User: A histidine, the residue that gives Hpt domains their name, lies in the site I want to cover on an Hpt domain protein from Roseimaritima.

The target is: MNEHQKNRFSAALRRLAGDTDLLCCMASMVASDAEEVLAKLTRAIEAGDTASVSVTAHQLKGMLSTFETDSPVTELQELIDAARRHDAEATREQFQSLEPQLSELLAEISALQQRV

The starting minibinder is: DEEEDEDDDGRRKRAYKEIVRDVFAYFYYRYYYNYDDDDDADEDYEELLEANIEEAEDDDDILELFYRLFGGGNSKAYRRFRKLIYLIRRRRRQ

How are replacements in the binder judged?

Expert: Each design is compared with the incumbent, the best so far. All structures and effects are computed, and none is measured.

User: If Arg30Ile/Leu84Val were the only difference from the starting design, would predicted binding remain the same?

Expert: No, it is predicted to decrease. In the binder's first helix, Arg30 forms salt bridges with target Asp33 and Glu36, whereas isoleucine only touches target Met63. In the fourth helix, the shorter Val84 keeps target Met29 but loses Cys25 and Met26. Either loss could be responsible.

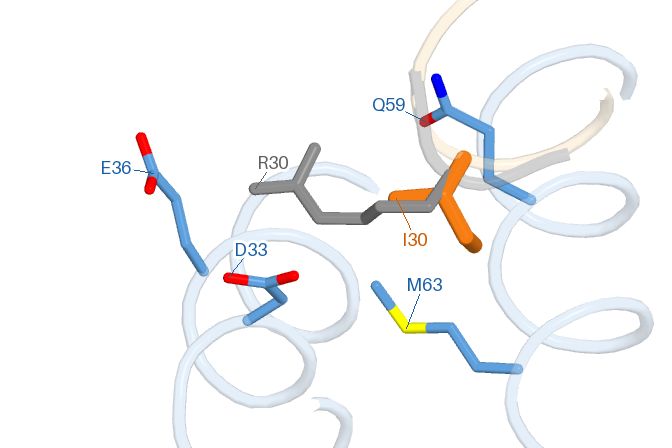
Arg30Ile near target Asp33, Glu36, Gln59 and Met63, with the old side chain gray, the new one orange and target residues blue. Here and below, any dashes link polar atoms that lie close in one sampled model; the discussion ignores those that don't recur across predictions.

User: True or false: Tyr35Leu/Leu87Glu is predicted to make this a weaker binder.

Expert: True, it is predicted to weaken, and the pose shifts. Loop residue 35 leaves target Val55. In the fourth helix, Leu87 rests against target Leu22 and Cys25, a nonpolar patch that probably suits glutamate poorly; Glu87 only grazes Cys25.

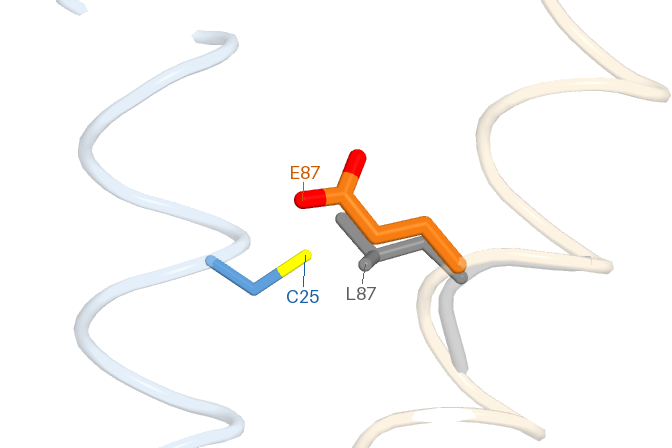
Leu87Glu beside target Cys25, with the old binder laid onto the new pose.

User: Is Asn52Ala/Arg91Lys expected to make the binder stickier?

Expert: No, it is modelled as about equally sticky. Position 52 has no lasting target contact. Lys91, in the fourth helix, still lies against target Asp19, and losing arginine's salt bridges to Asp19 and Asp21 seems to cost little.

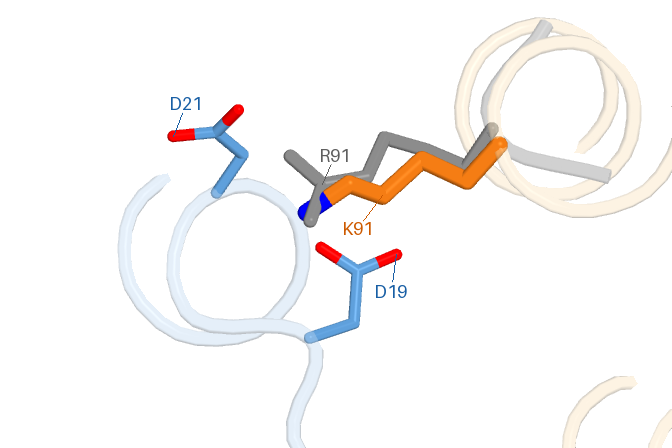
Arg91Lys near target Asp19 and Asp21.

User: Is Tyr31Gln/Arg91Gln predicted to bind less or more avidly than the incumbent?

Expert: Less avidly, by prediction, with no reliable pose. Binder Tyr31 only brushes target Asp33, and Gln91 removes a positive charge beside target Asp19 and Asp21. That charge may matter, but the new contacts are unknown.

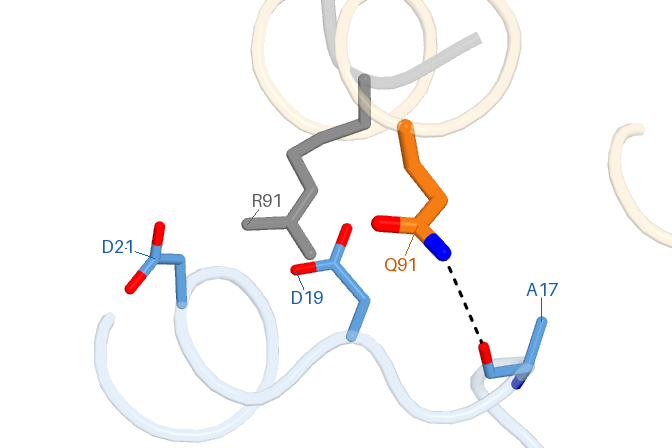
Arg91Gln near target Ala17, Asp19 and Asp21.

User: Would Asp22Glu/Asp39Glu be expected to bind less well?

Expert: No, better binding is predicted, and it becomes the incumbent. Both replacements keep their charge and add reach. In the first helix, Glu22 settles against target Arg15 and Leu16, where aspartate hardly reached Arg15. Loop residue Glu39 gains a salt bridge with target Arg84. Either could supply the gain.

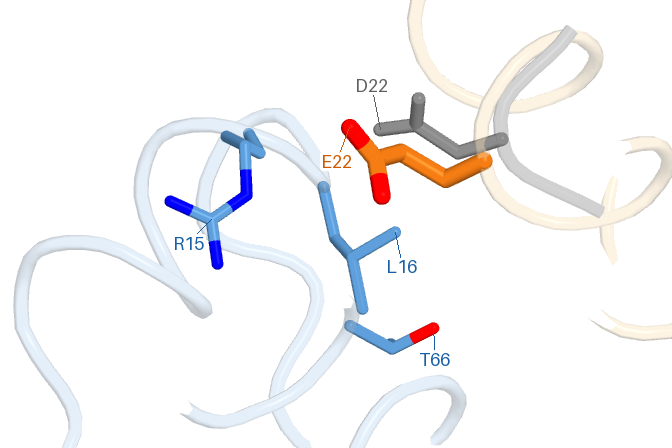
Asp22Glu near target Arg15, Leu16 and Thr66.

User: Should I prioritize Tyr29Gly/Gly72Asp?

Expert: No particular reason; predicted binding is about unchanged. In the first helix, Tyr29 covers target Gly62 and makes a backbone hydrogen bond with Gln59, while glycine only skims them. Position 72 stays out of contact. The ring seems dispensable, though new contacts elsewhere may compensate.

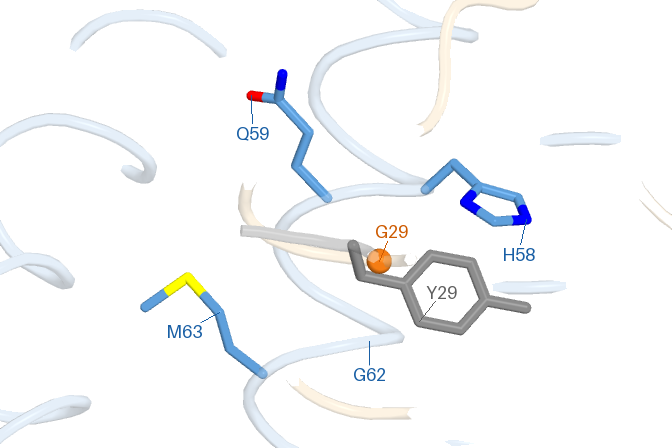
Tyr29Gly near target His58, Gln59, Gly62 and Met63.

User: With Lys17Arg/Tyr29Arg/Tyr67Arg/Arg91His, would computed binding remain the same?

Expert: No, it is expected to decrease. Binder positions 17 and 67 make no stable contact. Arg29 keeps target Gly62 but loses the Gln59 bond. His91, usually uncharged, trades salt bridges with target Asp19 and Asp21 for a hydrogen bond to Asp19, one plausible cost among several.

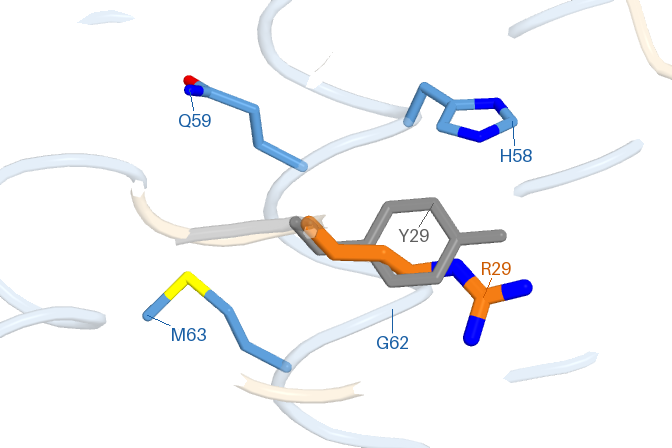
Tyr29Arg near target His58, Gln59, Gly62 and Met63.

User: True or false: Glu18Gln/Glu22Asp/Arg80Tyr/Leu84Phe weakens predicted binding.

Expert: True, it is predicted to be far weaker, and the model cannot place the binder confidently. Glu18 has no lasting contact, but Asp22 undoes the added reach. In the fourth helix, Tyr80 cannot reproduce arginine's salt bridge with target Asp33, and Phe84 may crowd target Cys25, Met26 and Met29.

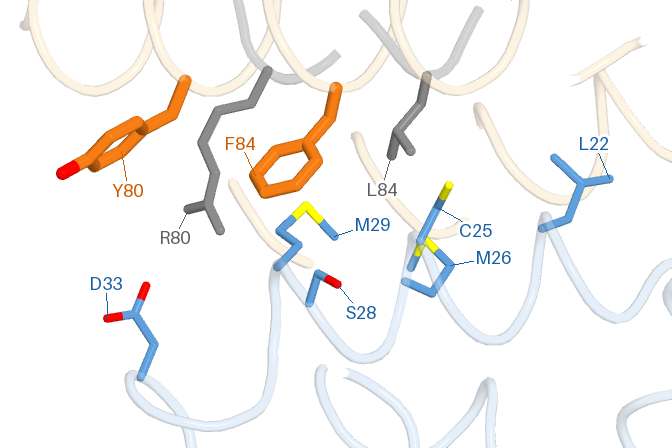
Leu84Phe and Arg80Tyr near target Cys25, Met26, Met29 and Asp33.

User: Is Glu18Asp/Tyr26Ile/Asp42Arg/Arg91Lys predicted to make it stickier?

Expert: No, less sticky in the prediction. In the first helix, Tyr26 lies on target Met29, Val30 and Met63 and hydrogen-bonds to Asp33. Isoleucine finds other packing, including target Phe67, but lacks the hydroxyl. Arg42 also loses aspartate's hydrogen bond to target His58. These losses are likelier culprits than Asp18, which stays out of contact, or the lysine tolerated earlier.

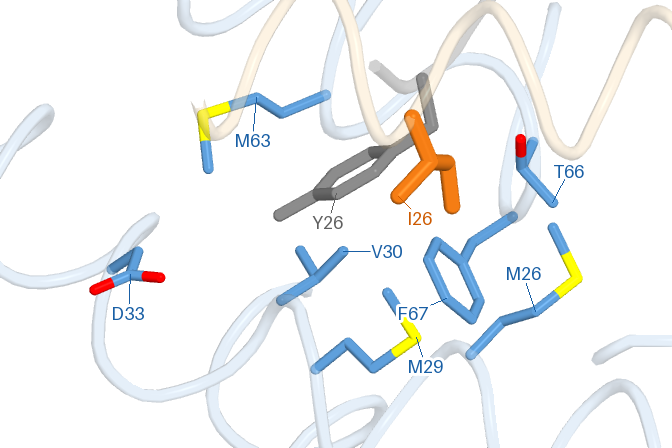
Tyr26Ile among target Met26, Met29, Val30, Asp33, Met63, Thr66 and Phe67.

User: Is Ile19Ala/Tyr29Arg/Asp38Asn/Ile88Ala predicted to bind less or more avidly?

Expert: About equally avidly, as modelled. Ala19 keeps target Leu16 but loses Ala17, Ala88 nearly lets go of target Leu22, and Asn38 makes no lasting contact. Arg29 gains a hydrogen bond to target Thr66, so gains and losses may cancel.

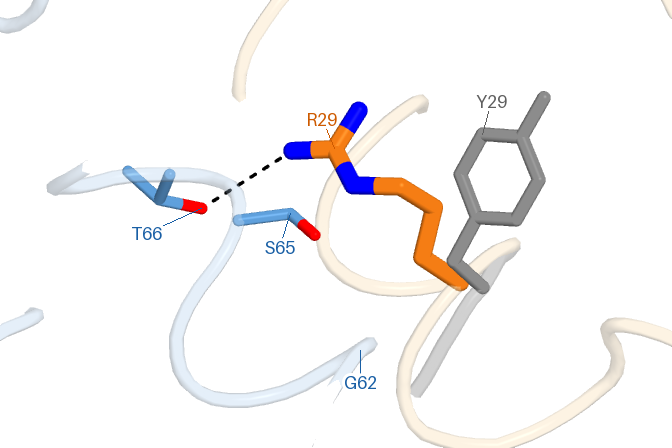
Tyr29Arg near target Gly62, Ser65 and Thr66, with the old binder laid onto the new pose.

User: Would Ile19Ala/Glu22Gln/Arg30Glu/Ile88Ala be expected to bind less well?

Expert: Yes, far weaker binding is predicted. Both alanines appeared in the previous design, which points toward the other replacements. Glu30 loses arginine's salt bridges and puts a negative charge beside target Asp33, probably repelling it. Neutral Gln22 also loses target Arg15.

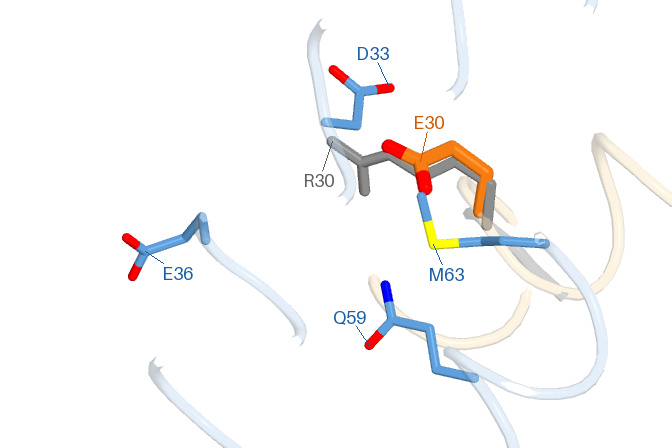
Arg30Glu near target Asp33, Glu36, Gln59 and Met63.

User: Should I prioritize Gly73Ser?

Expert: No particular reason; computed binding hardly moves. Neither residue engages the target from this binder loop.

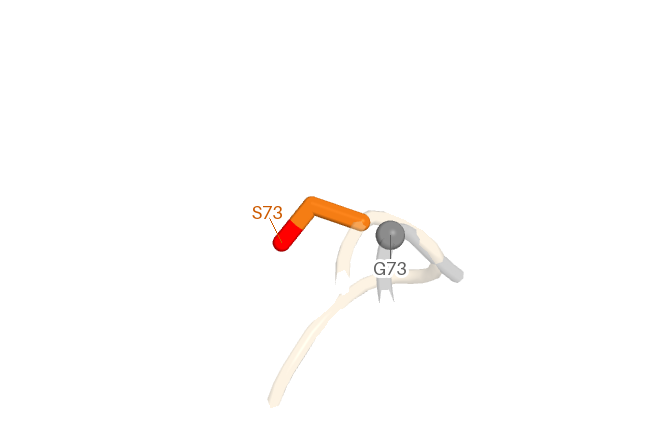
Gly73Ser, with no target residue close enough to draw.

User: If Ile19Ser were the only difference, would modelled binding remain the same?

Expert: No, it is predicted to increase, making this the incumbent. In the first helix, isoleucine leans on target Leu16 and Ala17, while serine hydrogen-bonds to the backbone of Leu16. Binder Glu22 also gains a hydrogen bond to target Thr66, and binder Val23 reaches target Leu22. A small polar side chain may let the helix sit more snugly.

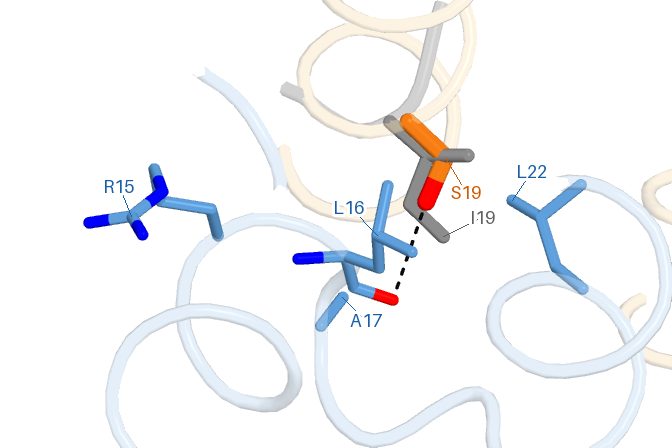
Ile19Ser near target Arg15, Leu16, Ala17 and Leu22.

User: True or false: Asn34Gly weakens computed binding.

Expert: False; predicted binding barely shifts. This loop asparagine has no stable target contact to lose, and glycine just brushes target Val55.

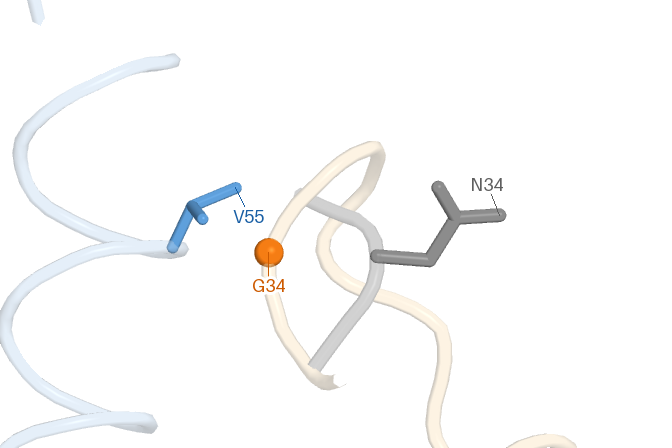
Asn34Gly beside target Val55.

User: Is Asp7Ser/Arg91Lys expected to make it stickier?

Expert: No, it is modelled as about equally sticky. Binder position 7 stays off the interface. Lys91 loses the salt bridge with target Asp19 but remains against it, so a nearby positive charge may suffice.

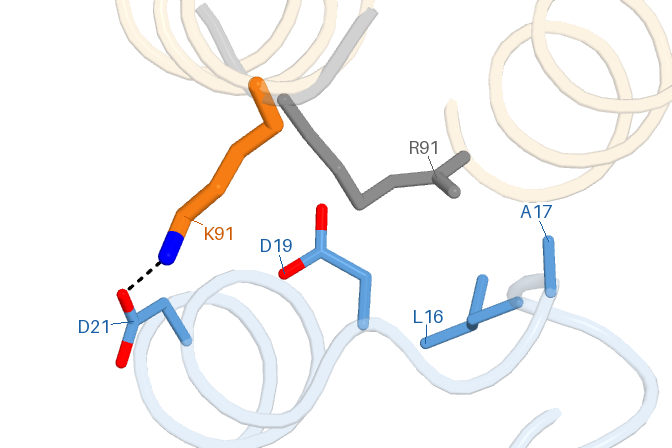
Arg91Lys near target Leu16, Ala17, Asp19 and Asp21.

User: Is Asp8Glu/Glu18Arg/Asp37Ser/Leu87Ile predicted to bind less or more avidly?

Expert: More avidly, by prediction, so it becomes the incumbent. Arg18 rests against target Arg15 despite their like charges, and Ile87 keeps leucine's contacts with target Asp21, Leu22 and Cys25. Glu8 is out of contact. Ser37 gives up bonds to target Ser54 and Arg84, while binder Tyr35 gains one to target Ser52 and binder Arg91 to the backbone of target Gly18. No single replacement can be credited.

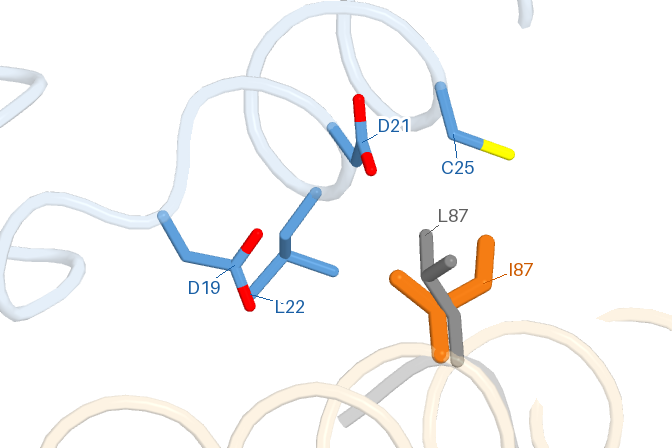
Leu87Ile near target Asp19, Asp21, Leu22 and Cys25.

User: Would Ile88Ala be expected to bind less well?

Expert: Yes, weaker binding is predicted. Alanine is too short to maintain isoleucine's packing from the fourth helix onto target Leu22, and binder Tyr26 and Phe27 slip off target Met29. Its earlier tolerance may have depended on the accompanying replacements.

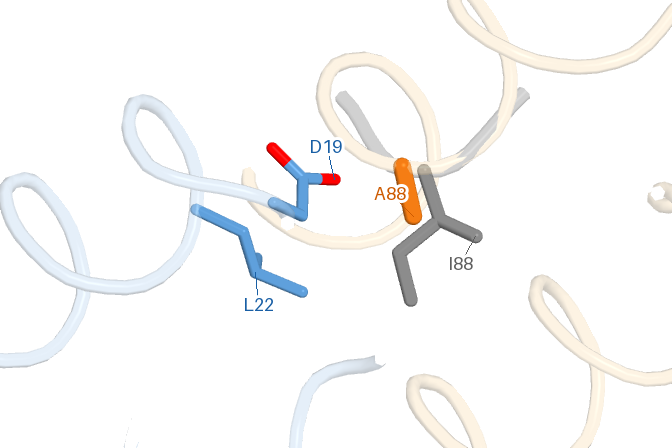
Ile88Ala near target Asp19 and Leu22.

User: Should I prioritize Arg18Glu/Glu22Phe/Tyr29Asn/Ile87Met?

Expert: No, deprioritize it; predicted binding falls sharply. Glu18 scarcely reaches target Arg15. Phe22 keeps that contact but cannot hydrogen-bond to target Thr66. Asn29 loses target His58 and Gln59, and Met87 loses target Leu22. Binder Ser19 also loses its hydrogen bond, so the damage may be cumulative.

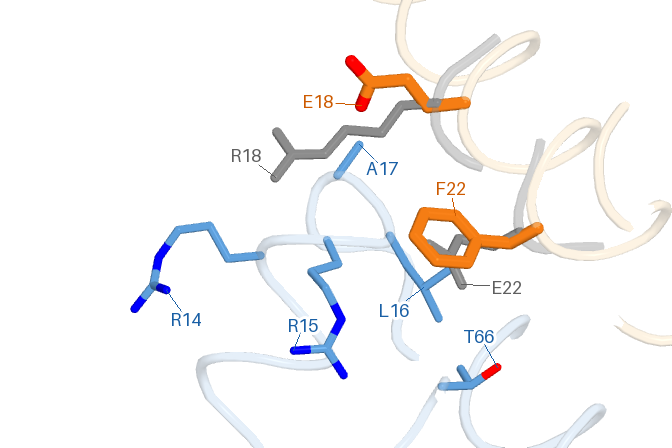
Glu22Phe and Arg18Glu near target Arg14, Arg15, Leu16, Ala17 and Thr66.

User: With Glu22Asp/Arg30Gln/Arg80Tyr/Ile87Val, would predicted binding remain the same?

Expert: No, a large decrease is predicted, with no trustworthy pose. Both arginines that pair with target Asp33 are gone, and binder positions 22 and 87 are shortened. The lost charge pairing is a likely cause, though it is not isolated.

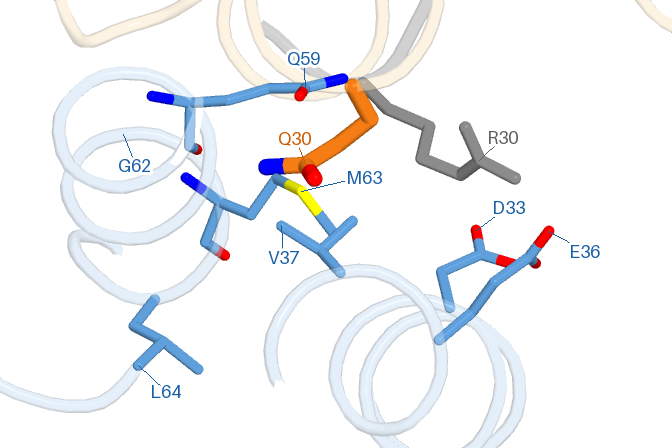
Arg30Gln near target Asp33, Glu36, Gln59 and Met63, with the variant laid onto the earlier design's pose.

User: Which design comes out best?

Expert: The one carrying Asp8Glu/Glu18Arg/Ile19Ser/Asp22Glu/Asp37Ser/Asp39Glu/Leu87Ile. It is predicted to bind far better than the starting design, with a confidently modelled interface.

Its sequence is: DEEEDEDEDGRRKRAYKRSVREVFAYFYYRYYYNYDSDEDADEDYEELLEANIEEAEDDDDILELFYRLFGGGNSKAYRRFRKLIYIIRRRRRQ

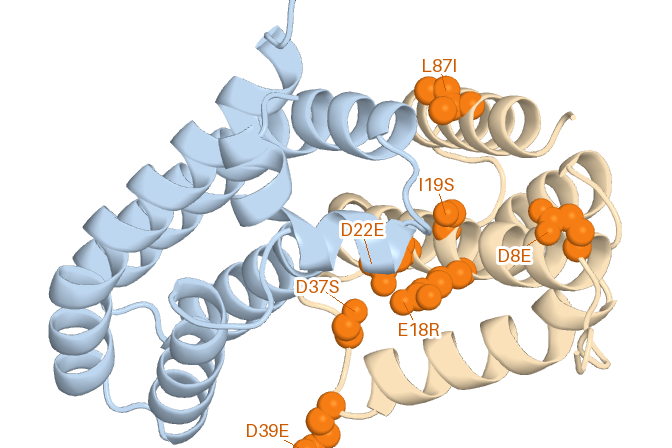
The final complex, with the target pale blue, the binder pale orange and side chains that differ from the start as orange spheres.

User: What does this target want from a binder?

Expert: The predictions favor positive charge facing its acidic residues: binder Arg30 and Arg80 at target Asp33, with Arg30 also reaching Glu36, and arginine or lysine at position 91 near target Asp19. Binder Tyr26 suits the target's Met29, Val30 and Met63 while bonding to Asp33. Nonpolar Phe27, Leu84, Ile87 and Ile88 cover the target surface from Leu22 to Met29.

Around target Arg15 and Leu16, the favored binder residues are a small hydrogen-bonding serine at 19, a long acidic glutamate at 22 and possibly arginine at 18. Binder Tyr33, Tyr35 and Asp42 hold the edge at target Val55 and His58, while positions 29, 34 and 73 appear more forgiving.

The predictions argue against acids at binder positions 30 and 87, removing the positive charge at 30, 80 or 91, and shortening 22, 84 or 88. Only the warning at 88 rests on a lone replacement; the rest are inferred from combinations.